# Reading the interface of a decarboxylase minibinder

The starting design is a 70-residue minibinder that lays a strand and a helix against an Orn/Lys/Arg decarboxylase C-terminal domain-containing protein from Actinomycetes.

Target sequence: MLGTEASHDLDRLQVLIDVSATGTSGYQARDWLREHRCLDVGLADHRRVLATLSFSDDSSTADRLLDALRGWRSAAACFEPPAPICLPSPRDLQLDSVQLPRDAFFGATEMVAASRAGGRIAAEQITPYPPGVPAVVPGERLTPAVIDYLRSGLSAGMVLPDATDSTLEHIRVVA

Starting binder: SNRKVLDVSYYDEENGYSFFARMTMEKGKNPFLYILLGNYSFKDPKGSKAQEKFEDLLKEKLKEFLKKNR

Co-folded model of the target and the binder:
Amino acid sequence: MLGTEASHDLDRLQVLIDVSATGTSGYQARDWLREHRCLDVGLADHRRVLATLSFSDDSSTADRLLDALRGWRSAAACFEPPAPICLPSPRDLQLDSVQLPRDAFFGATEMVAASRAGGRIAAEQITPYPPGVPAVVPGERLTPAVIDYLRSGLSAGMVLPDATDSTLEHIRVVA
Amino acid sequence: SNRKVLDVSYYDEENGYSFFARMTMEKGKNPFLYILLGNYSFKDPKGSKAQEKFEDLLKEKLKEFLKKNR
Repeated sequence: MLGTEASHDLDRLQVLIDVSATGTSGYQARDWLREHRCLDVGLADHRRVLATLSFSDDSSTADRLLDALRGWRSAAACFEPPAPICLPSPRDLQLDSVQLPRDAFFGATEMVAASRAGGRIAAEQITPYPPGVPAVVPGERLTPAVIDYLRSGLSAGMVLPDATDSTLEHIRVVA
Repeated sequence: SNRKVLDVSYYDEENGYSFFARMTMEKGKNPFLYILLGNYSFKDPKGSKAQEKFEDLLKEKLKEFLKKNR
């Protein structure tokens, strides 16, 4: 059954690079790394980029990573500054699920100003593009940090195609 | 434990730039590397030079860590 093939312990190295302190965005880093280093970059936001590299027995993985980072550092000086970024901490991105999504989505709802939506329960899904991963699903308790993230993203070119109000001046919440 | 962690920090005391990386390896999971680039503009040559030193240190420590824990 087991032939001459050996199963390696590790498949991929996931690398999360936080660029938020450098005056550039994860979107800028993603685009550059994809174009100039052919890295498998799946997710990016205003602060961070997530790349995936092949992981091998030798030291070449470290060499490829640091070469990519050096190239990005050299190129980034010519980039236009991104719009101001209101990025929540990783803990702030983990919203509490307090209702089943079906109950929140189909129950009684109201539209409230984003400035008053903190602490309310979302009654809609809100998915920023990029990266196309839901930031809010129905039944989750909204926080000011997530709302600030989404609203700042709109100023920087994020779109919210599944939000009831794509400008996010109002958010659909459980009544 | 079955979890191995490498922390790499570099602090440029003269200019106040700081950099951090954490590599985590755990059996049965893909390895994960977090890199926080420092608190400087890429246009600042002092910050870029500090980051270059961090990059060199990270490269050396990462190679050593991967070799030891493979």

The binder's third strand pairs with the target's strand through backbone hydrogen bonds to Gln14, Leu16 and Asp18. The following binder loop reaches target Thr22 and Trp72, and the binder helix runs along the target helix from Ser59 to Arg73.

All structures and outcomes here are computed, and no affinity is measured. Each mutant is compared with the parent, the best design up to that point.

## Mutant 1

Q: Binder Leu33 pairs with target Gln14 and Leu16 and contacts Val15, while Asn39 grazes target Ala21. What do p.Leu33Tyr and p.Asn39Phe do?

A: They are predicted to impair binding severely, leaving no reliable pose. Tyrosine may be too bulky beside target Val15, though either replacement could be responsible.

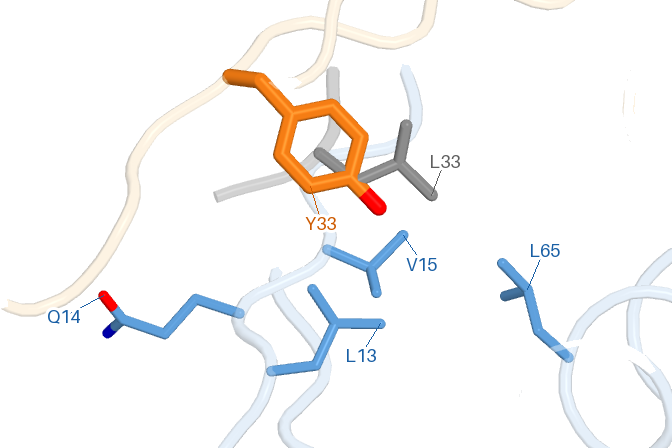
p.Leu33Tyr is overlaid on the parent's pose near target Gln14 and Val15, with the old side chain gray, the new one orange and target residues blue. Throughout, dashed lines are the polar contacts of just the one model drawn; the text goes by what most predictions agree on, which may be fewer bonds.

## Mutant 2

Q: Binder Tyr11 has no lasting target contact, and Asn30 brushes target Asp11 and Arg12. How do p.Tyr11Arg and p.Asn30Arg fare?

A: The pair is predicted to improve binding, and this mutant becomes the parent. Binder Arg11 makes no steady contact either, but Arg30 lies against target Leu10 and Gln14. Its longer reach probably extends the interface.

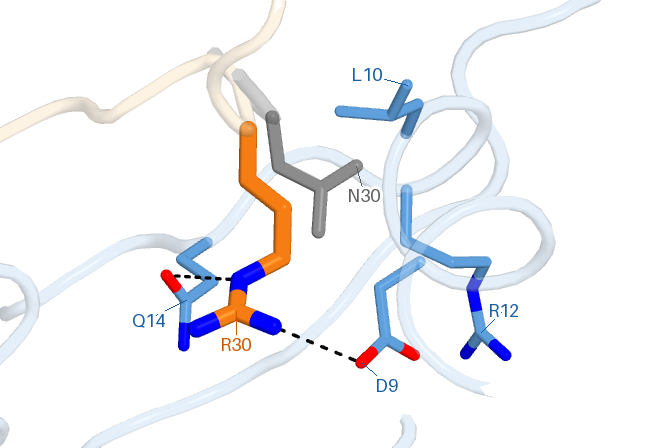
p.Asn30Arg is shown in the mutant's pose with target Asp9, Leu10, Arg12 and Gln14.

## Mutant 3

Q: Binder Leu33 contacts target Val15, Glu52 skims Arg73, and Leu66 rests on Phe55 and Asp58. What follows from p.Leu33Tyr, p.Glu52Phe and p.Leu66His?

A: Predicted binding is badly impaired, with no dependable placement. Tyr33 recurs with different partners, strengthening the suspicion of crowding without proving it.

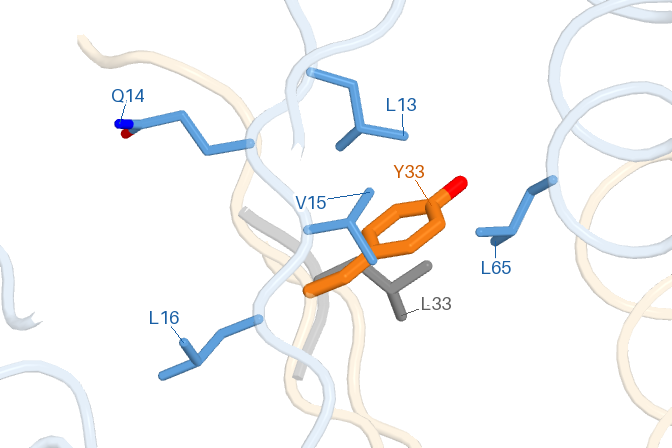
p.Leu33Tyr is overlaid on the parent's pose near target Val15, Leu16 and Leu65.

## Mutant 4

Q: Binder Glu55 contacts target Leu66 and forms a salt bridge with Arg73, while binder Arg70 touches target Phe55. What about p.Glu55His and p.Arg70Val?

A: This mutant is predicted to impair binding greatly. Binder His55 still touches target Leu66 but loses the bridge, and Val70 meets target Leu10. Removing the acid that offsets target Arg73 is a plausible cause.

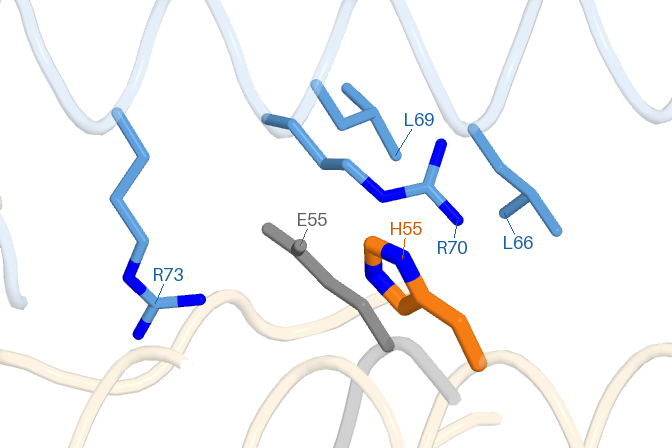
p.Glu55His is shown with target Leu66, Leu69, Arg70 and Arg73.

## Mutant 5

Q: Binder Glu55 bridges to target Arg73, Asp56 grazes target Arg70, and Leu62 sits on target Ala62. What do p.Glu55Ser, p.Asp56Thr and p.Leu62Asp bring?

A: A large impairment of binding is predicted, and the pose becomes uncertain. Two acids leave a basic patch while another enters a nonpolar contact, and either could be costly.

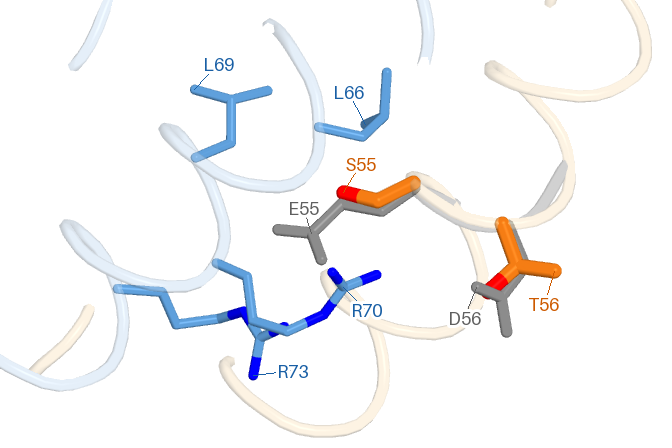
p.Glu55Ser and p.Asp56Thr are overlaid on the parent's pose near target Arg70 and Arg73.

## Mutant 6

Q: Binder Ser48 hydrogen-bonds to target Arg73, and Gln51 leans on it. What is the effect of p.Ser48Gln and p.Gln51Glu?

A: They are predicted to impair binding. Binder Glu51 bridges to target Arg73 and other bridges appear nearby, but Gln48 hardly reaches it. Binder Ile35 and Phe42 also lose target Ile17 and Thr24, respectively, so lost packing may outweigh the added attraction.

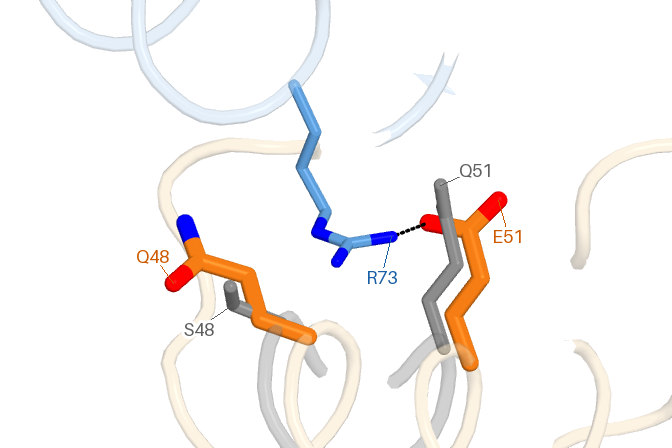
p.Ser48Gln and p.Gln51Glu are shown with target Arg73.

## Mutant 7

Q: Binder Leu66 rests on target Phe55 and Asp58, and binder Arg70 also touches Phe55. What happens with p.Leu66Ile and p.Arg70Glu?

A: Predicted binding is essentially unchanged, and the parent stays. Binder Ile66 keeps both contacts, while Glu70 has no steady partner. The binder's terminal arginine therefore seems dispensable.

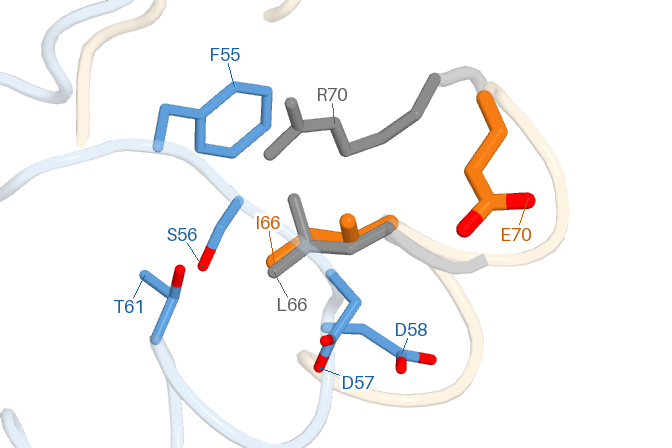
p.Leu66Ile and p.Arg70Glu are shown with target Phe55, Asp57 and Asp58.

## Mutant 8

Q: Binder Leu37 covers target Ile17 and pairs with Asp18, while Tyr40 has a backbone bond to target Ala21. How do p.Leu37Thr and p.Tyr40Phe compare?

A: Together they are predicted to impair binding sharply. Both backbone bonds survive, and Thr37 adds a hydrogen bond to the target's Asp18 backbone. However, binder positions 35 and 37 both lose target Ile17, suggesting that threonine is too small and polar here.

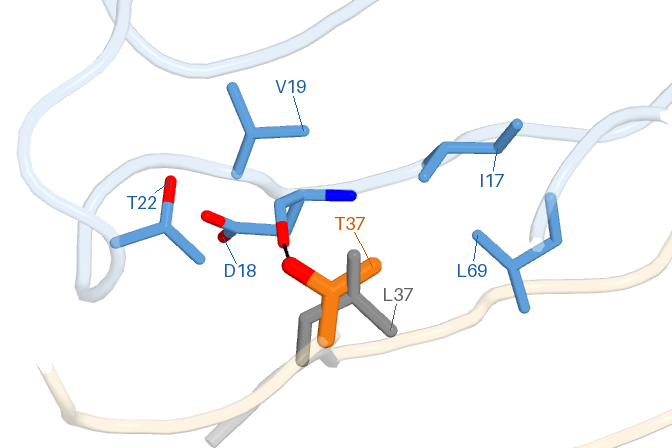
p.Leu37Thr is shown with target Ile17, Asp18 and Thr22.

## Mutant 9

Q: Binder Ser41 brushes target Thr22, and binder Arg70 touches target Phe55. What comes of p.Ser41Ile and p.Arg70Trp?

A: The model predicts impaired binding. Binder Ile41 still only brushes Thr22, while Trp70 spreads across target Asp11, Phe55 and Asp57. These contacts do not explain the loss.

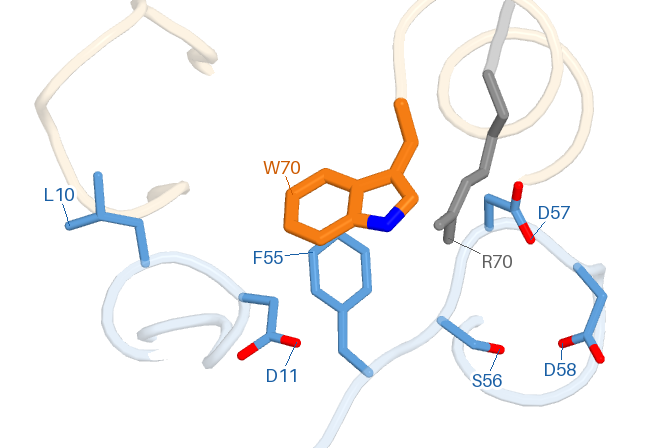
p.Arg70Trp is shown with target Asp11, Phe55 and Asp57.

## Mutant 10

Q: Binder Pro31 pairs with target Gln14 and contacts Phe55, while Leu37 covers target Ile17. What do p.Pro31Ile and p.Leu37Asn do?

A: No trustworthy pose emerges, and predicted binding is heavily impaired. Asparagine, like threonine, probably covers target Ile17 poorly, and losing proline may loosen the entry to the binder strand.

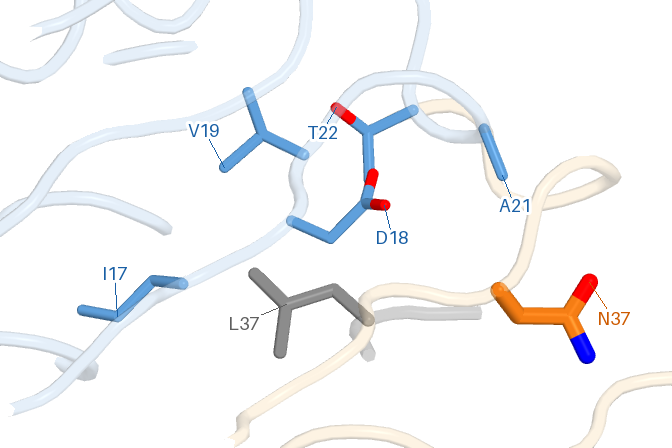
p.Leu37Asn is overlaid on the parent's pose near target Ile17 and Asp18.

## Mutant 11

Q: Binder Ile35 nestles among target Val15, Ile17 and Leu65, and Ser41 grazes target Thr22. How do p.Ile35Met and p.Ser41Phe fare?

A: They are predicted to impair binding considerably. Binder Met35 keeps the strand pairing and target Ile17 but trades Val15 and Leu65 for Leu69, while Phe41 meets target Gly23. Branched isoleucine may fill this hollow better than flexible methionine.

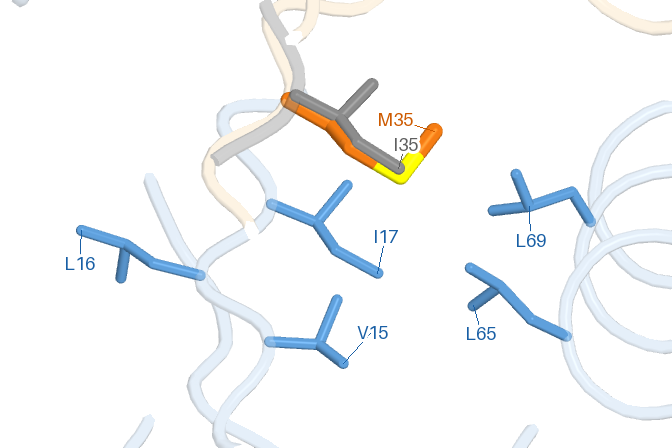
p.Ile35Met is shown in the mutant's pose with target Val15, Ile17, Leu65 and Leu69.

## Mutant 12

Q: Binder Tyr34 contacts target Leu16, Asp18 and Pro130, Glu55 bridges to Arg73, and binder Arg70 touches Phe55. What about p.Tyr34Asn, p.Glu55Gly and p.Arg70Glu?

A: Binding is predicted to be greatly impaired, with no settled pose. Glu70 is tolerated in mutant 7, so suspicion falls on losing the aromatic ring or the salt bridge. Glycine may also destabilize the binder helix.

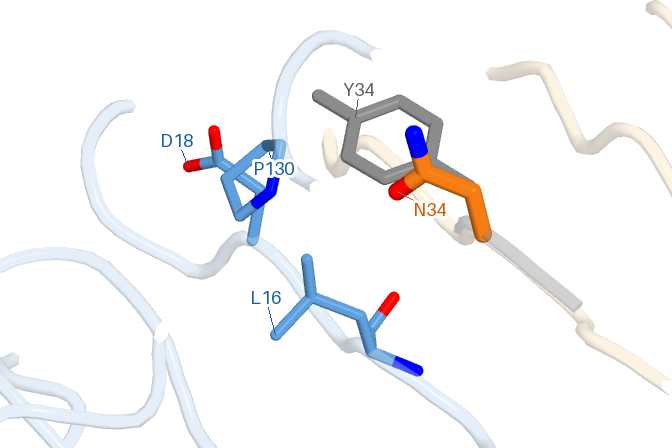
p.Tyr34Asn is overlaid on the parent's pose near target Leu16, Asp18 and Pro130.

## Mutant 13

Q: Binder Asn39 skims target Ala21, and Lys59 lies on target Leu66 near target Arg70. What follows from p.Asn39Asp and p.Lys59Glu?

A: Improved binding is predicted, making this the new parent. Binder Asp39 settles against target Ala21, and the loop gains backbone bonds to target Thr22 and Phe79. Binder Glu59 turns repulsion from target Arg70 into a salt bridge, which may outweigh its closeness to target Asp63.

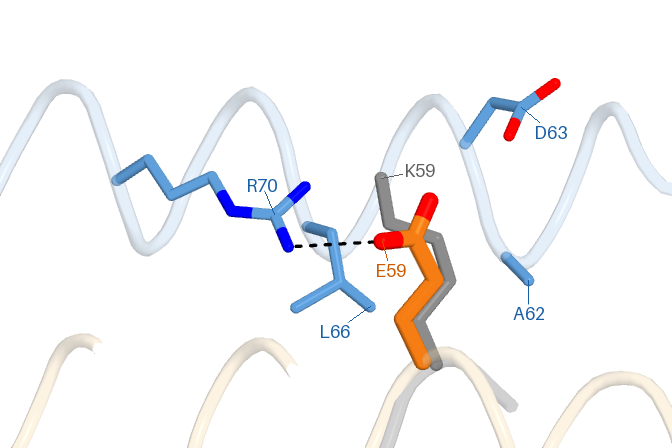
p.Lys59Glu is shown with target Asp63, Leu66 and Arg70.

## Mutant 14

Q: Binder Leu33 contacts target Val15, Ser41 brushes Thr22, and Glu59 bridges to target Arg70. What do p.Leu33Phe, p.Ser41Asp and p.Glu59Lys bring?

A: They are predicted to impair binding markedly. Binder Phe33 reaches target Leu65 while Ile35 loses it, consistent with aromatic crowding, and Asp41 only grazes target Ala21. Binder Lys59 bridges to target Asp63 but again faces the like charge of target Arg70.

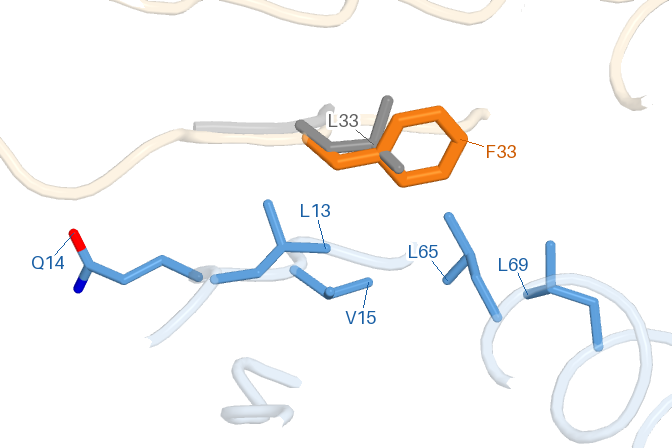
p.Leu33Phe is shown with target Val15, Leu65 and Leu69.

## Mutant 15

Q: Binder Leu36 touches target Asp18, Tyr40 bonds to Ala21, and Phe42 contacts Thr22, Thr24, Trp72, Arg73 and Ala76. What happens with p.Leu36Phe, p.Tyr40Asn and p.Phe42Met?

A: The trio is predicted to improve binding and is carried forward. Binder Phe36 adds target Ala21, and Asn40 keeps its backbone bond. Met42 gives up target Thr24 and a backbone bond to Thr22 but retains the other packing, while binder Tyr34 regains a hydrogen bond to target Asp18. Fuller coverage along the strand may help, although no replacement is tested alone.

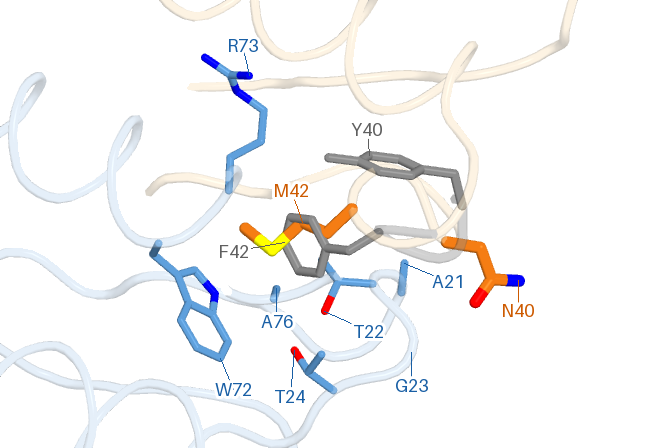
p.Tyr40Asn and p.Phe42Met are shown with target Ala21, Thr22, Trp72 and Ala76.

## Mutant 16

Q: Binder Pro31 contacts target Leu13 and Phe55, and Leu62 sits on target Ala62. How do p.Pro31Glu and p.Leu62Lys fare?

A: Predicted binding is severely impaired, and the binder cannot be placed reliably. Both replacements put charge into nonpolar contacts, a likely penalty.

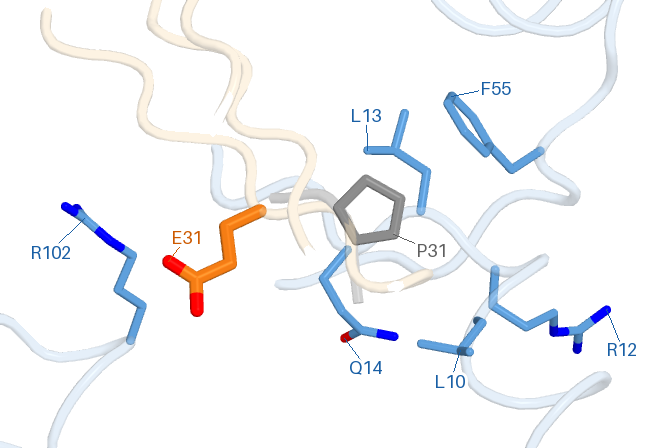
p.Pro31Glu is overlaid on the parent's pose near target Leu13, Gln14 and Phe55.

## What this target wants

Mutant 15 is the best design overall, with a confidently modelled interface and much better predicted binding than the start. It carries p.Tyr11Arg, p.Asn30Arg, p.Leu36Phe, p.Asn39Asp, p.Tyr40Asn, p.Phe42Met and p.Lys59Glu.

Final binder: SNRKVLDVSYRDEENGYSFFARMTMEKGKRPFLYIFLGDNSMKDPKGSKAQEKFEDLLEEKLKEFLKKNR

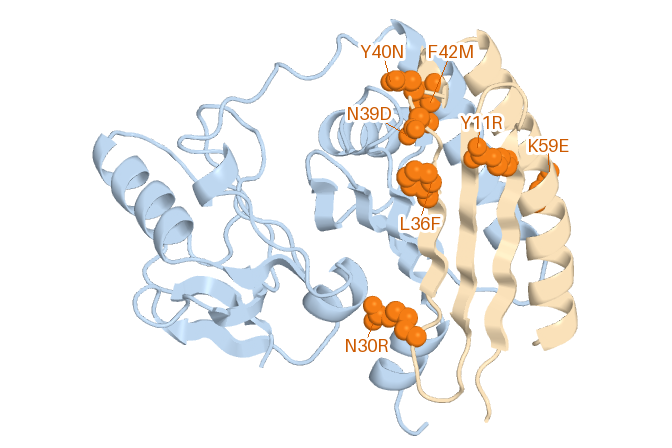
The final complex shows the target in pale blue, the binder in pale orange and the changed side chains as orange spheres.

Because replacements come in groups, preferences at single positions remain inferences. The predictions favor a binder strand paired with target Gln14 to Asp18, with proline at 31, aliphatic Leu33, Ile35 and Leu37 over target Val15 and Ile17, and aromatic rings at 34 and 36. Binder Arg30 extends this edge, bridging to target Asp9 in the final model, and Met42 supplies nonpolar packing against target Trp72.

Along the binder helix, they favor glutamates at 55 and 59, facing target Arg73 and Arg70, and aliphatic side chains at 62 and 66, against target Ala62 and Phe55. They argue against aromatics at binder position 33, small polar residues at 37, charge at 31 or 62, and removing Glu55 or Ser41.